# A minibinder against a BMC domain protein

Our target is a BMC domain-containing protein from the FCB group: MSMSDALGMLETVGLTGIVEGGDAMSKAARVELLGWDKGGAGLVTVFCRGDVAAVKSAVEVGAQAAAKVGEVQTVNVIARPHDELWAVLGLASSSEGGPAVRALGIVETRGATGAIEASDAMVKLADVEVVKVQEIGGGDISVLVTGDVGSVNAAVGSGAEAAERVGELVSRHVIARPSEAAVSRFCR

We start from this 63-residue minibinder: QKLKKISYEEFKRLFRELISEGKLEEALKLYKEYRKNNPEDEAPEGMIVELIYAFDKQKKKNQ

Predicted starting complex, target first:
Amino acid sequence: MSMSDALGMLETVGLTGIVEGGDAMSKAARVELLGWDKGGAGLVTVFCRGDVAAVKSAVEVGAQAAAKVGEVQTVNVIARPHDELWAVLGLASSSEGGPAVRALGIVETRGATGAIEASDAMVKLADVEVVKVQEIGGGDISVLVTGDVGSVNAAVGSGAEAAERVGELVSRHVIARPSEAAVSRFCR
Amino acid sequence: QKLKKISYEEFKRLFRELISEGKLEEALKLYKEYRKNNPEDEAPEGMIVELIYAFDKQKKKNQ
Repeated sequence: MSMSDALGMLETVGLTGIVEGGDAMSKAARVELLGWDKGGAGLVTVFCRGDVAAVKSAVEVGAQAAAKVGEVQTVNVIARPHDELWAVLGLASSSEGGPAVRALGIVETRGATGAIEASDAMVKLADVEVVKVQEIGGGDISVLVTGDVGSVNAAVGSGAEAAERVGELVSRHVIARPSEAAVSRFCR
Repeated sequence: QKLKKISYEEFKRLFRELISEGKLEEALKLYKEYRKNNPEDEAPEGMIVELIYAFDKQKKKNQ
């Protein structure tokens, strides 16, 4: 079964794109969301595995979703990657510790000052938890928060405003019901 | 196995050299060892994608 698996790849500018796209991939088809990797200068790639038809469907849906919140750079499917690559793709990010299914908010900034201000504003305004502060190169930083959907919506709004006051807001987004797979791969 | 850790720059140079020489399984082994020995280091930028494409290219050449 796994020896015939295909590898799906979705590359975007900014983390928001692969978070939304990865979530969509995991929801759209029977694929395993593996992890993601930084390409530098704000380019990031998320991976999935499954049979070739499922993987092709997943990356197509994922790319469509990602394009709504960011710029899609590359979509690719490798029908039978070298078998030993699967082990290293598991090293790209942890698959452990899927948290409870709660809303996921993202504020992405150019510059650490904006990320710090956004983080502070979000946790002060609403009952949310910052679960990740992720640098992706080029000075871009993504702040990920979780909480109930109302709190996350309010927090992301406040965080985005704070980021804009002191710097450049690249993107903001809320996934009301993220897949457990997406939370596990991006918030760990 | 004294120095189980090499610097990121040394790893990167060796990794790229192995790929350029077509020694992809050795590059993969080096990548695995580096990650094992440096768990706090964020994933080396772009190197897993580079390796994926290198293996795919080599496989297609052999077909």

The binder's helix 2 lies against a target helix bearing E84, V88 and L91. Its helix 3 covers a hydrophobic patch formed by the target's L7, M9, F47 and L85, and reaches toward I78, R80 and H82. The loop between these binder helices meets a target strand at D37 and K38.

Every structure and outcome you will see is computed, not measured. A script picks the swaps, and we compare each design with the baseline, the best so far. Swaps always name binder residues.

## Helix 2 and its neighbours

We begin with L28A+K32V in helix 2, where L28 rests on the target's E84 and V88, and K32 on V88. The pair leaves us with a stronger predicted binder, and this becomes the baseline. A28 only grazes the target, while V32 meets its A87, V88 and L91. Valine plausibly suits that nonpolar surface better than lysine, and alanine may make room, but we cannot separate their contributions.

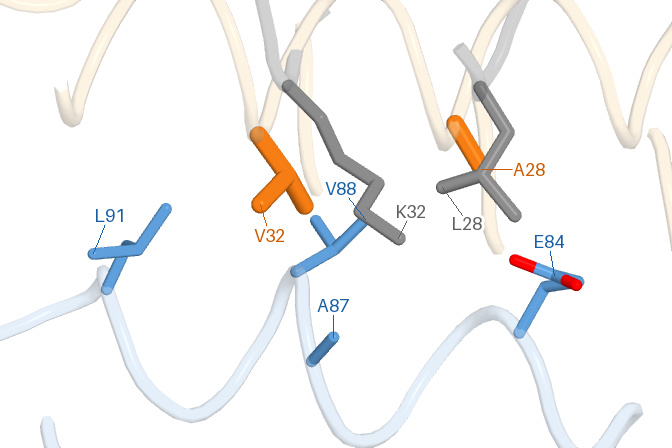
K32V+L28A beside the target's E84, A87, V88 and L91, with old side chains gray, new ones orange and target residues blue. Here and below, any dashes link polar atoms that lie close in one sampled model; the text counts only contacts that most of the models share.

Next is E17Q+R35M. E17, in helix 1, has no lasting target contact; R35, in helix 2, leans on the target's L91. Introducing these swaps keeps predicted affinity about the same, so the baseline stays. Q17 remains out of contact and M35 still meets L91, suggesting that arginine's hydrocarbon stem matters more here than its charge.

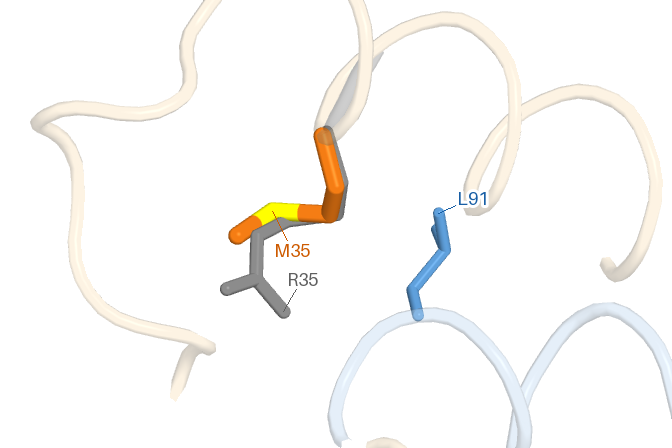
R35M beside the target's L91.

Now consider A28G+I52M. A28 skims the target's E84 and V88, while I52, in helix 3, sits on its L7, M9, F47 and L85. My guess, from the prediction, is that binding weakens greatly. No reliable pose emerges. Glycine may loosen helix 2, or flexible methionine may fit the patch poorly.

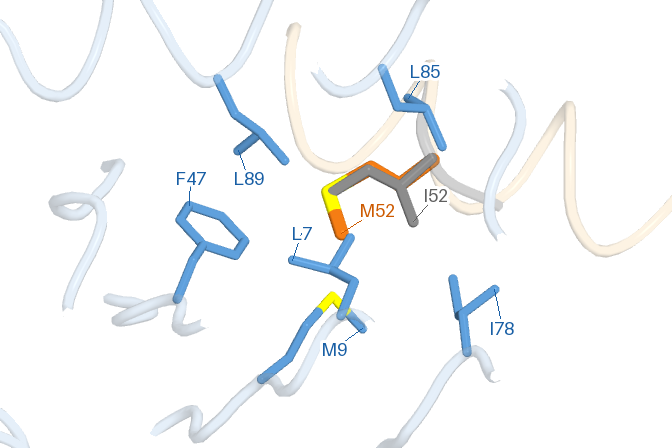
I52M among the target's L7, M9, F47 and L85.

A28L+V32F enlarges both the alanine near the target's E84 and the valine on its A87, V88 and L91. Note that this is expected to weaken the complex severely, and the binder cannot be placed with confidence. The starting design accommodates L28, so I suspect crowding from phenylalanine, alone or together with leucine.

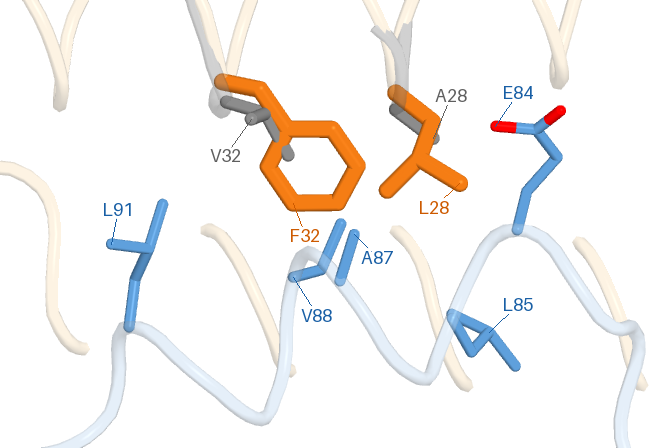
V32F+A28L laid onto the earlier design's pose, beside the target's E84, A87, V88 and L91.

## The loop and the adjoining helices

In R35M+E45A, we replace the arginine on the target's L91 and a loop glutamate lying against its K38 and G40. This leaves an about equally good binder in the prediction, and we keep the baseline. M35 holds L91, and A45 retains K38 but not G40. The glutamate's charge appears dispensable here.

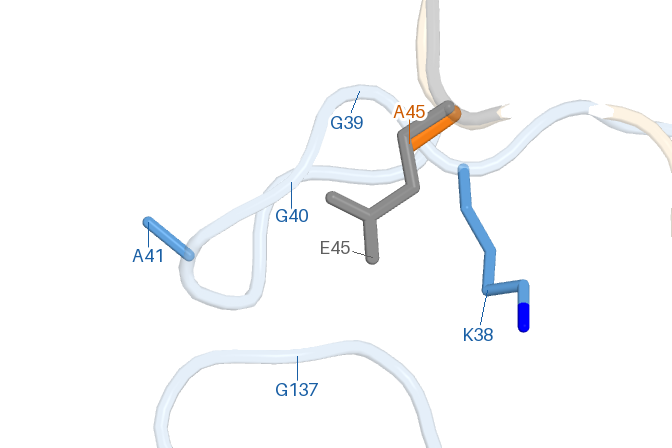
E45A near the target's K38, G39 and G40.

E42R+E45H changes two loop acids: E42 forms a salt bridge with the target's K38, and E45 lies against K38 and G40. Introducing the pair lowers predicted affinity. R42 has no stable contact, and H45 merely brushes the target's D37 and K38. New hydrogen bonds from the binder's backbone to D37 evidently do not compensate. Losing the salt bridge and putting a positive charge near lysine is a plausible cause.

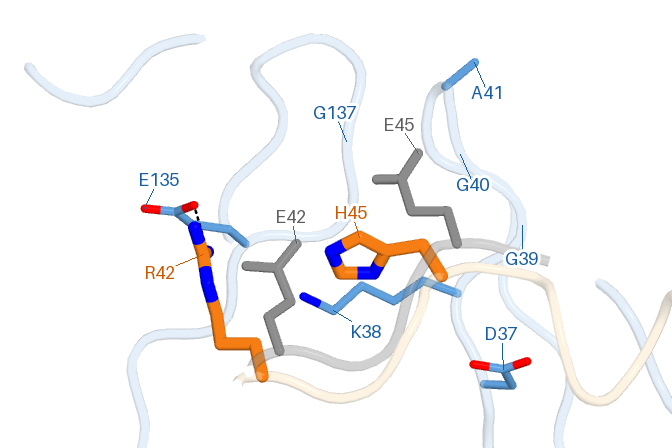
E45H+E42R near the target's D37, K38 and G40.

Moving into helix 3, we have L51E+F55Y. L51 contacts the target's L85 and V88, and F55 its H82 and L85. From the model, I expect much weaker binding; it finds no convincing arrangement. Burying glutamate against nonpolar side chains is probably costly, though tyrosine's hydroxyl could also interfere.

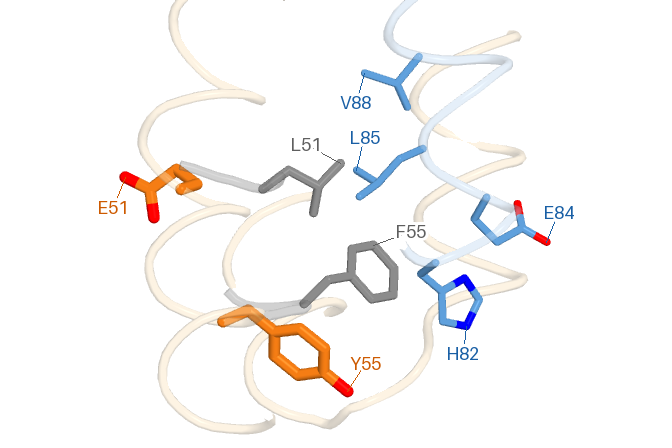
F55Y+L51E laid onto the earlier design's pose, beside the target's H82, L85 and V88.

E45T+I48L alters the glutamate on the target's K38 and G40, and the helix 3 isoleucine on its D37, F47 and V88. The complex is expected to weaken. T45 keeps K38, and L48 keeps its neighbours while also reaching the target's L89. The binder's E25 now lies near the target's E84, so repulsion may contribute, but the contacts offer no clear explanation.

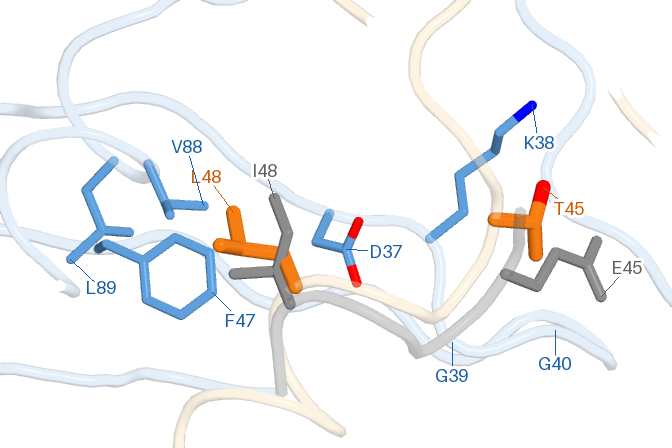
I48L+E45T with the target's D37, K38, F47, V88 and L89.

With F15V+A43Q, in helix 1 and the loop respectively, neither original residue touches the target consistently. The swaps leave a stronger predicted binder, our new baseline. V15 stays out of contact, but Q43 hydrogen-bonds to the target's D37 and the backbone of its W36. The binder's G46 and I48 also gain backbone hydrogen bonds to D37. Glutamine's amide, both donor and acceptor, likely helps fasten the loop to the strand, although V15 could help indirectly.

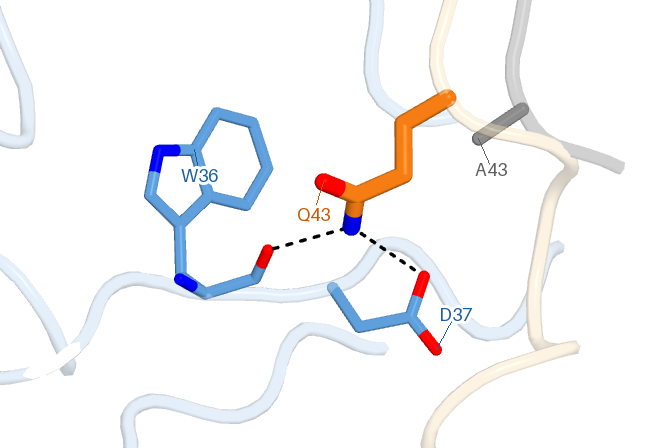
A43Q beside the target's W36 and D37.

## Along helix 3 and its flanks

We turn to V49T+K59R. V49 rests on the target's F47 and bonds through its backbone to D37; K59 hydrogen-bonds to the backbone of the target's R80. Introducing both keeps predicted affinity roughly level, and the baseline stands. T49 only lightly touches the target's M9, D37, T45 and F47, and R59 just grazes R80. The original contacts seem to leave some latitude.

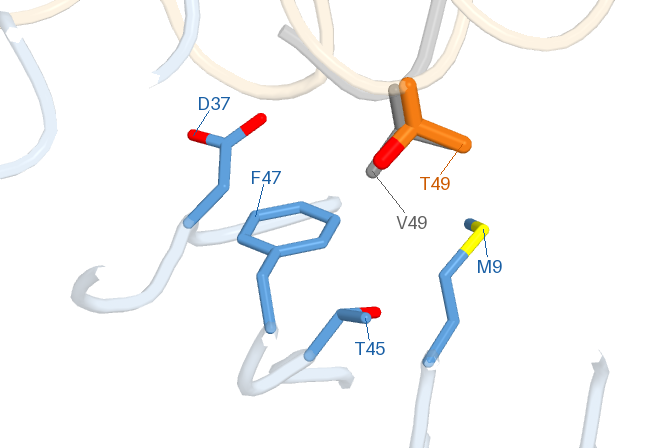
V49T among the target's M9, D37, T45 and F47.

I52V+Q58R trims the isoleucine on the target's L7, M9, F47 and L85, and replaces a glutamine with no regular partner. My reading of the prediction is that binding is essentially unchanged, so neither swap is adopted. V52 loses F47 but keeps the others, while R58 brushes the target's H82. A smaller branched side chain apparently covers enough of the patch.

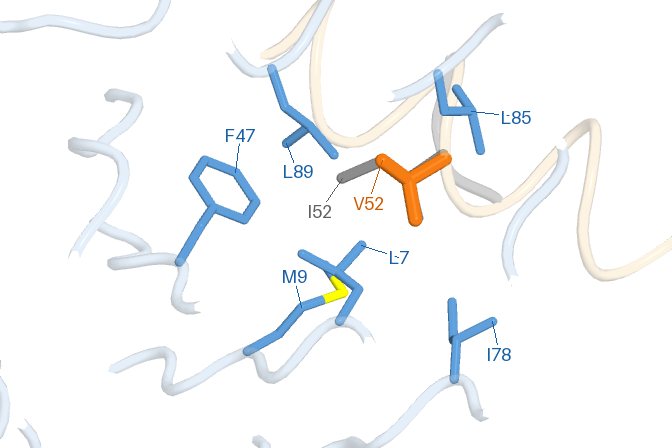
I52V among the target's L7, M9, F47 and L85.

Next comes K29Y+G46E. K29, in helix 2, touches the target's E84. G46, just before helix 3, uses its backbone to hydrogen-bond with the target's D37 and the backbone of K38. Note that the expected complex is far weaker, with no trustworthy pose. Glycine may be needed for this close approach, and glutamate would bring a like charge toward D37, but the tyrosine may share the blame.

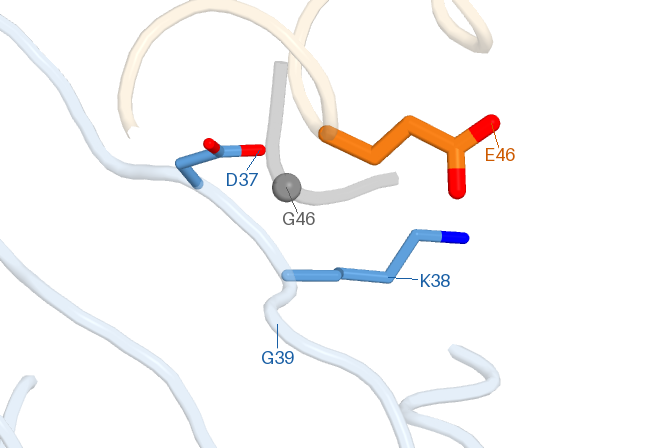
G46E laid onto the earlier design's pose, beside the target's D37, K38 and G39.

In M47H+D56L, both in helix 3, the methionine skims the target's D37 and the aspartate lies against its I78. These swaps leave a far weaker predicted binder, whose position is uncertain. Leucine next to isoleucine looks reasonable, and the old contacts do not explain the loss.

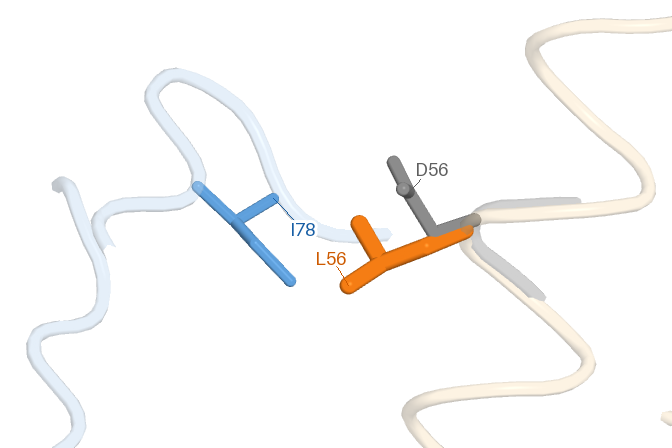
D56L laid onto the earlier design's pose, beside the target's I78.

Now take E45W+F55V. In this baseline, E45 both touches and salt-bridges the target's K38, while F55 covers its H82 and L85. Introducing the pair sharply lowers predicted affinity, and no dependable pose remains. Tryptophan may be too bulky for the loop, or valine too small to replace the aromatic ring.

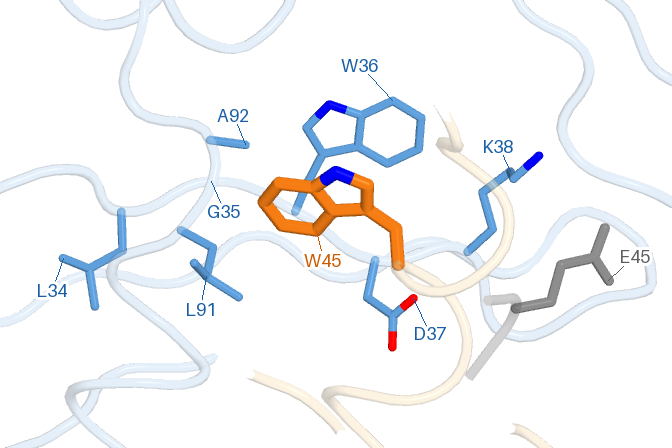
E45W laid onto the earlier design's pose, near the target's W36, D37 and K38.

## Helix 2 and the strand-facing loop

A28Q+Q43M replaces the alanine grazing the target's E84 and V88, and the glutamine hydrogen-bonded to its W36 and D37. Going by the model, my guess is much weaker binding. Q28 gains a bond to the target's E84 backbone, but the binder's E25 loses the target's H82. M43 lies against the target's D37 and K38 without the amide's bonds. Either the lost polar anchor or a displaced helix 2 could be responsible.

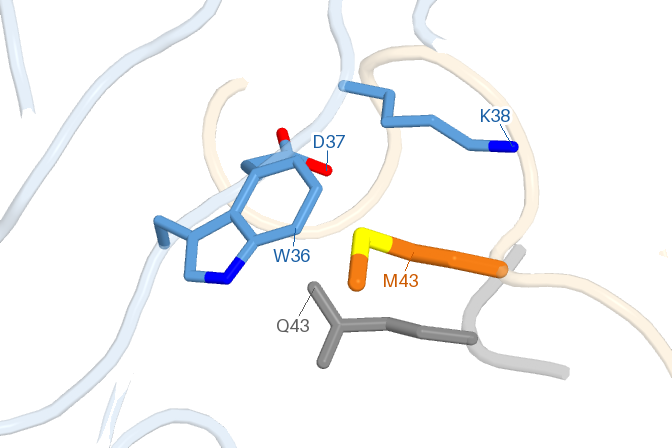
Q43M beside the target's W36, D37 and K38.

In R35N+E42M, the arginine rests on the target's L91, and the glutamate only brushes its K38 in this baseline. We expect a weaker complex from the calculation. N35 and M42 keep those same contacts, but the binder's Q43 loses its hydrogen bonds to the target's W36 and D37, and G46 loses its bond to D37. The damage therefore seems indirect, perhaps through a shifted loop.

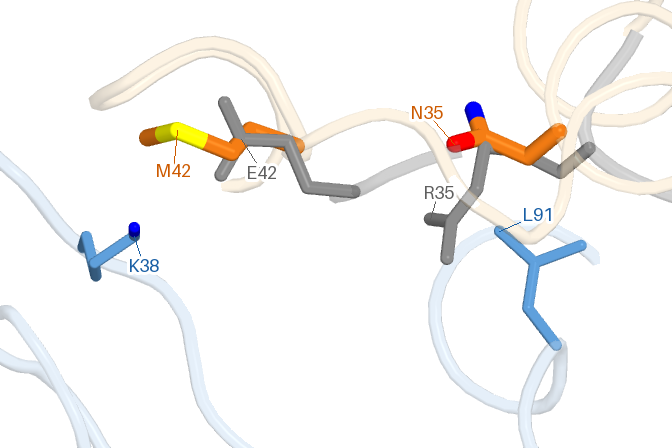
R35N+E42M with the target's L91 and K38.

E45P+Q58R changes the loop glutamate that touches and salt-bridges the target's K38, plus the helix 3 glutamine that has no regular partner. It leaves a stronger predicted binder and becomes the baseline. P45 still rests on K38, and R58 grazes the target's H82. Proline may stiffen the loop in a suitable shape. Q58R brought no gain alongside I52V, which hints at the proline without isolating it.

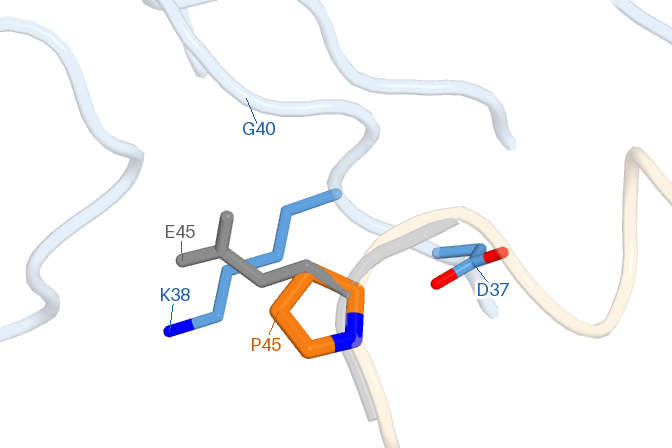
E45P near the target's D37, K38 and G40.

## What this target wants

That last design is the best overall, carrying F15V+L28A+K32V+A43Q+E45P+Q58R. It has a confidently modelled interface and is predicted to bind far better than the start.

Its sequence is: QKLKKISYEEFKRLVRELISEGKLEEAAKLYVEYRKNNPEDEQPPGMIVELIYAFDKRKKKNQ

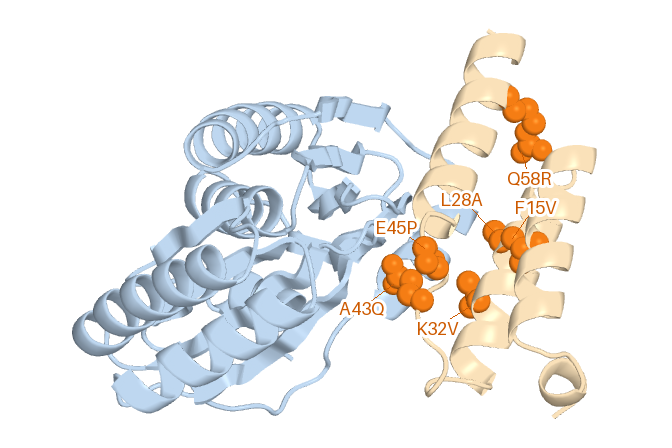
The whole final complex, with the target pale blue, the binder pale orange and side chains that differ from the start as orange spheres.

The predictions favor a nonpolar centre. On helix 3, that means the binder's I48, L51 and F55, with isoleucine or valine at 52, covering the target's L7, M9, F47, L85 and V88. On helix 2, they favor small A28 and compact, hydrophobic V32, while arginine or methionine serves at 35 against the target's L91.

Along the target's W36, D37 and K38, they favor polar bonds and a well-shaped binder loop: acidic E42, an amide at 43, proline at 45 and glycine at 46, with the start of helix 3 offering its backbone to D37.

Because swaps come in pairs, the warnings are tentative. The predictions discourage bulky rings at binder positions 32 and 45, charge at 46 or 51, removing the acid at 42 or the amide at 43, and shrinking the aromatic side chain at 55.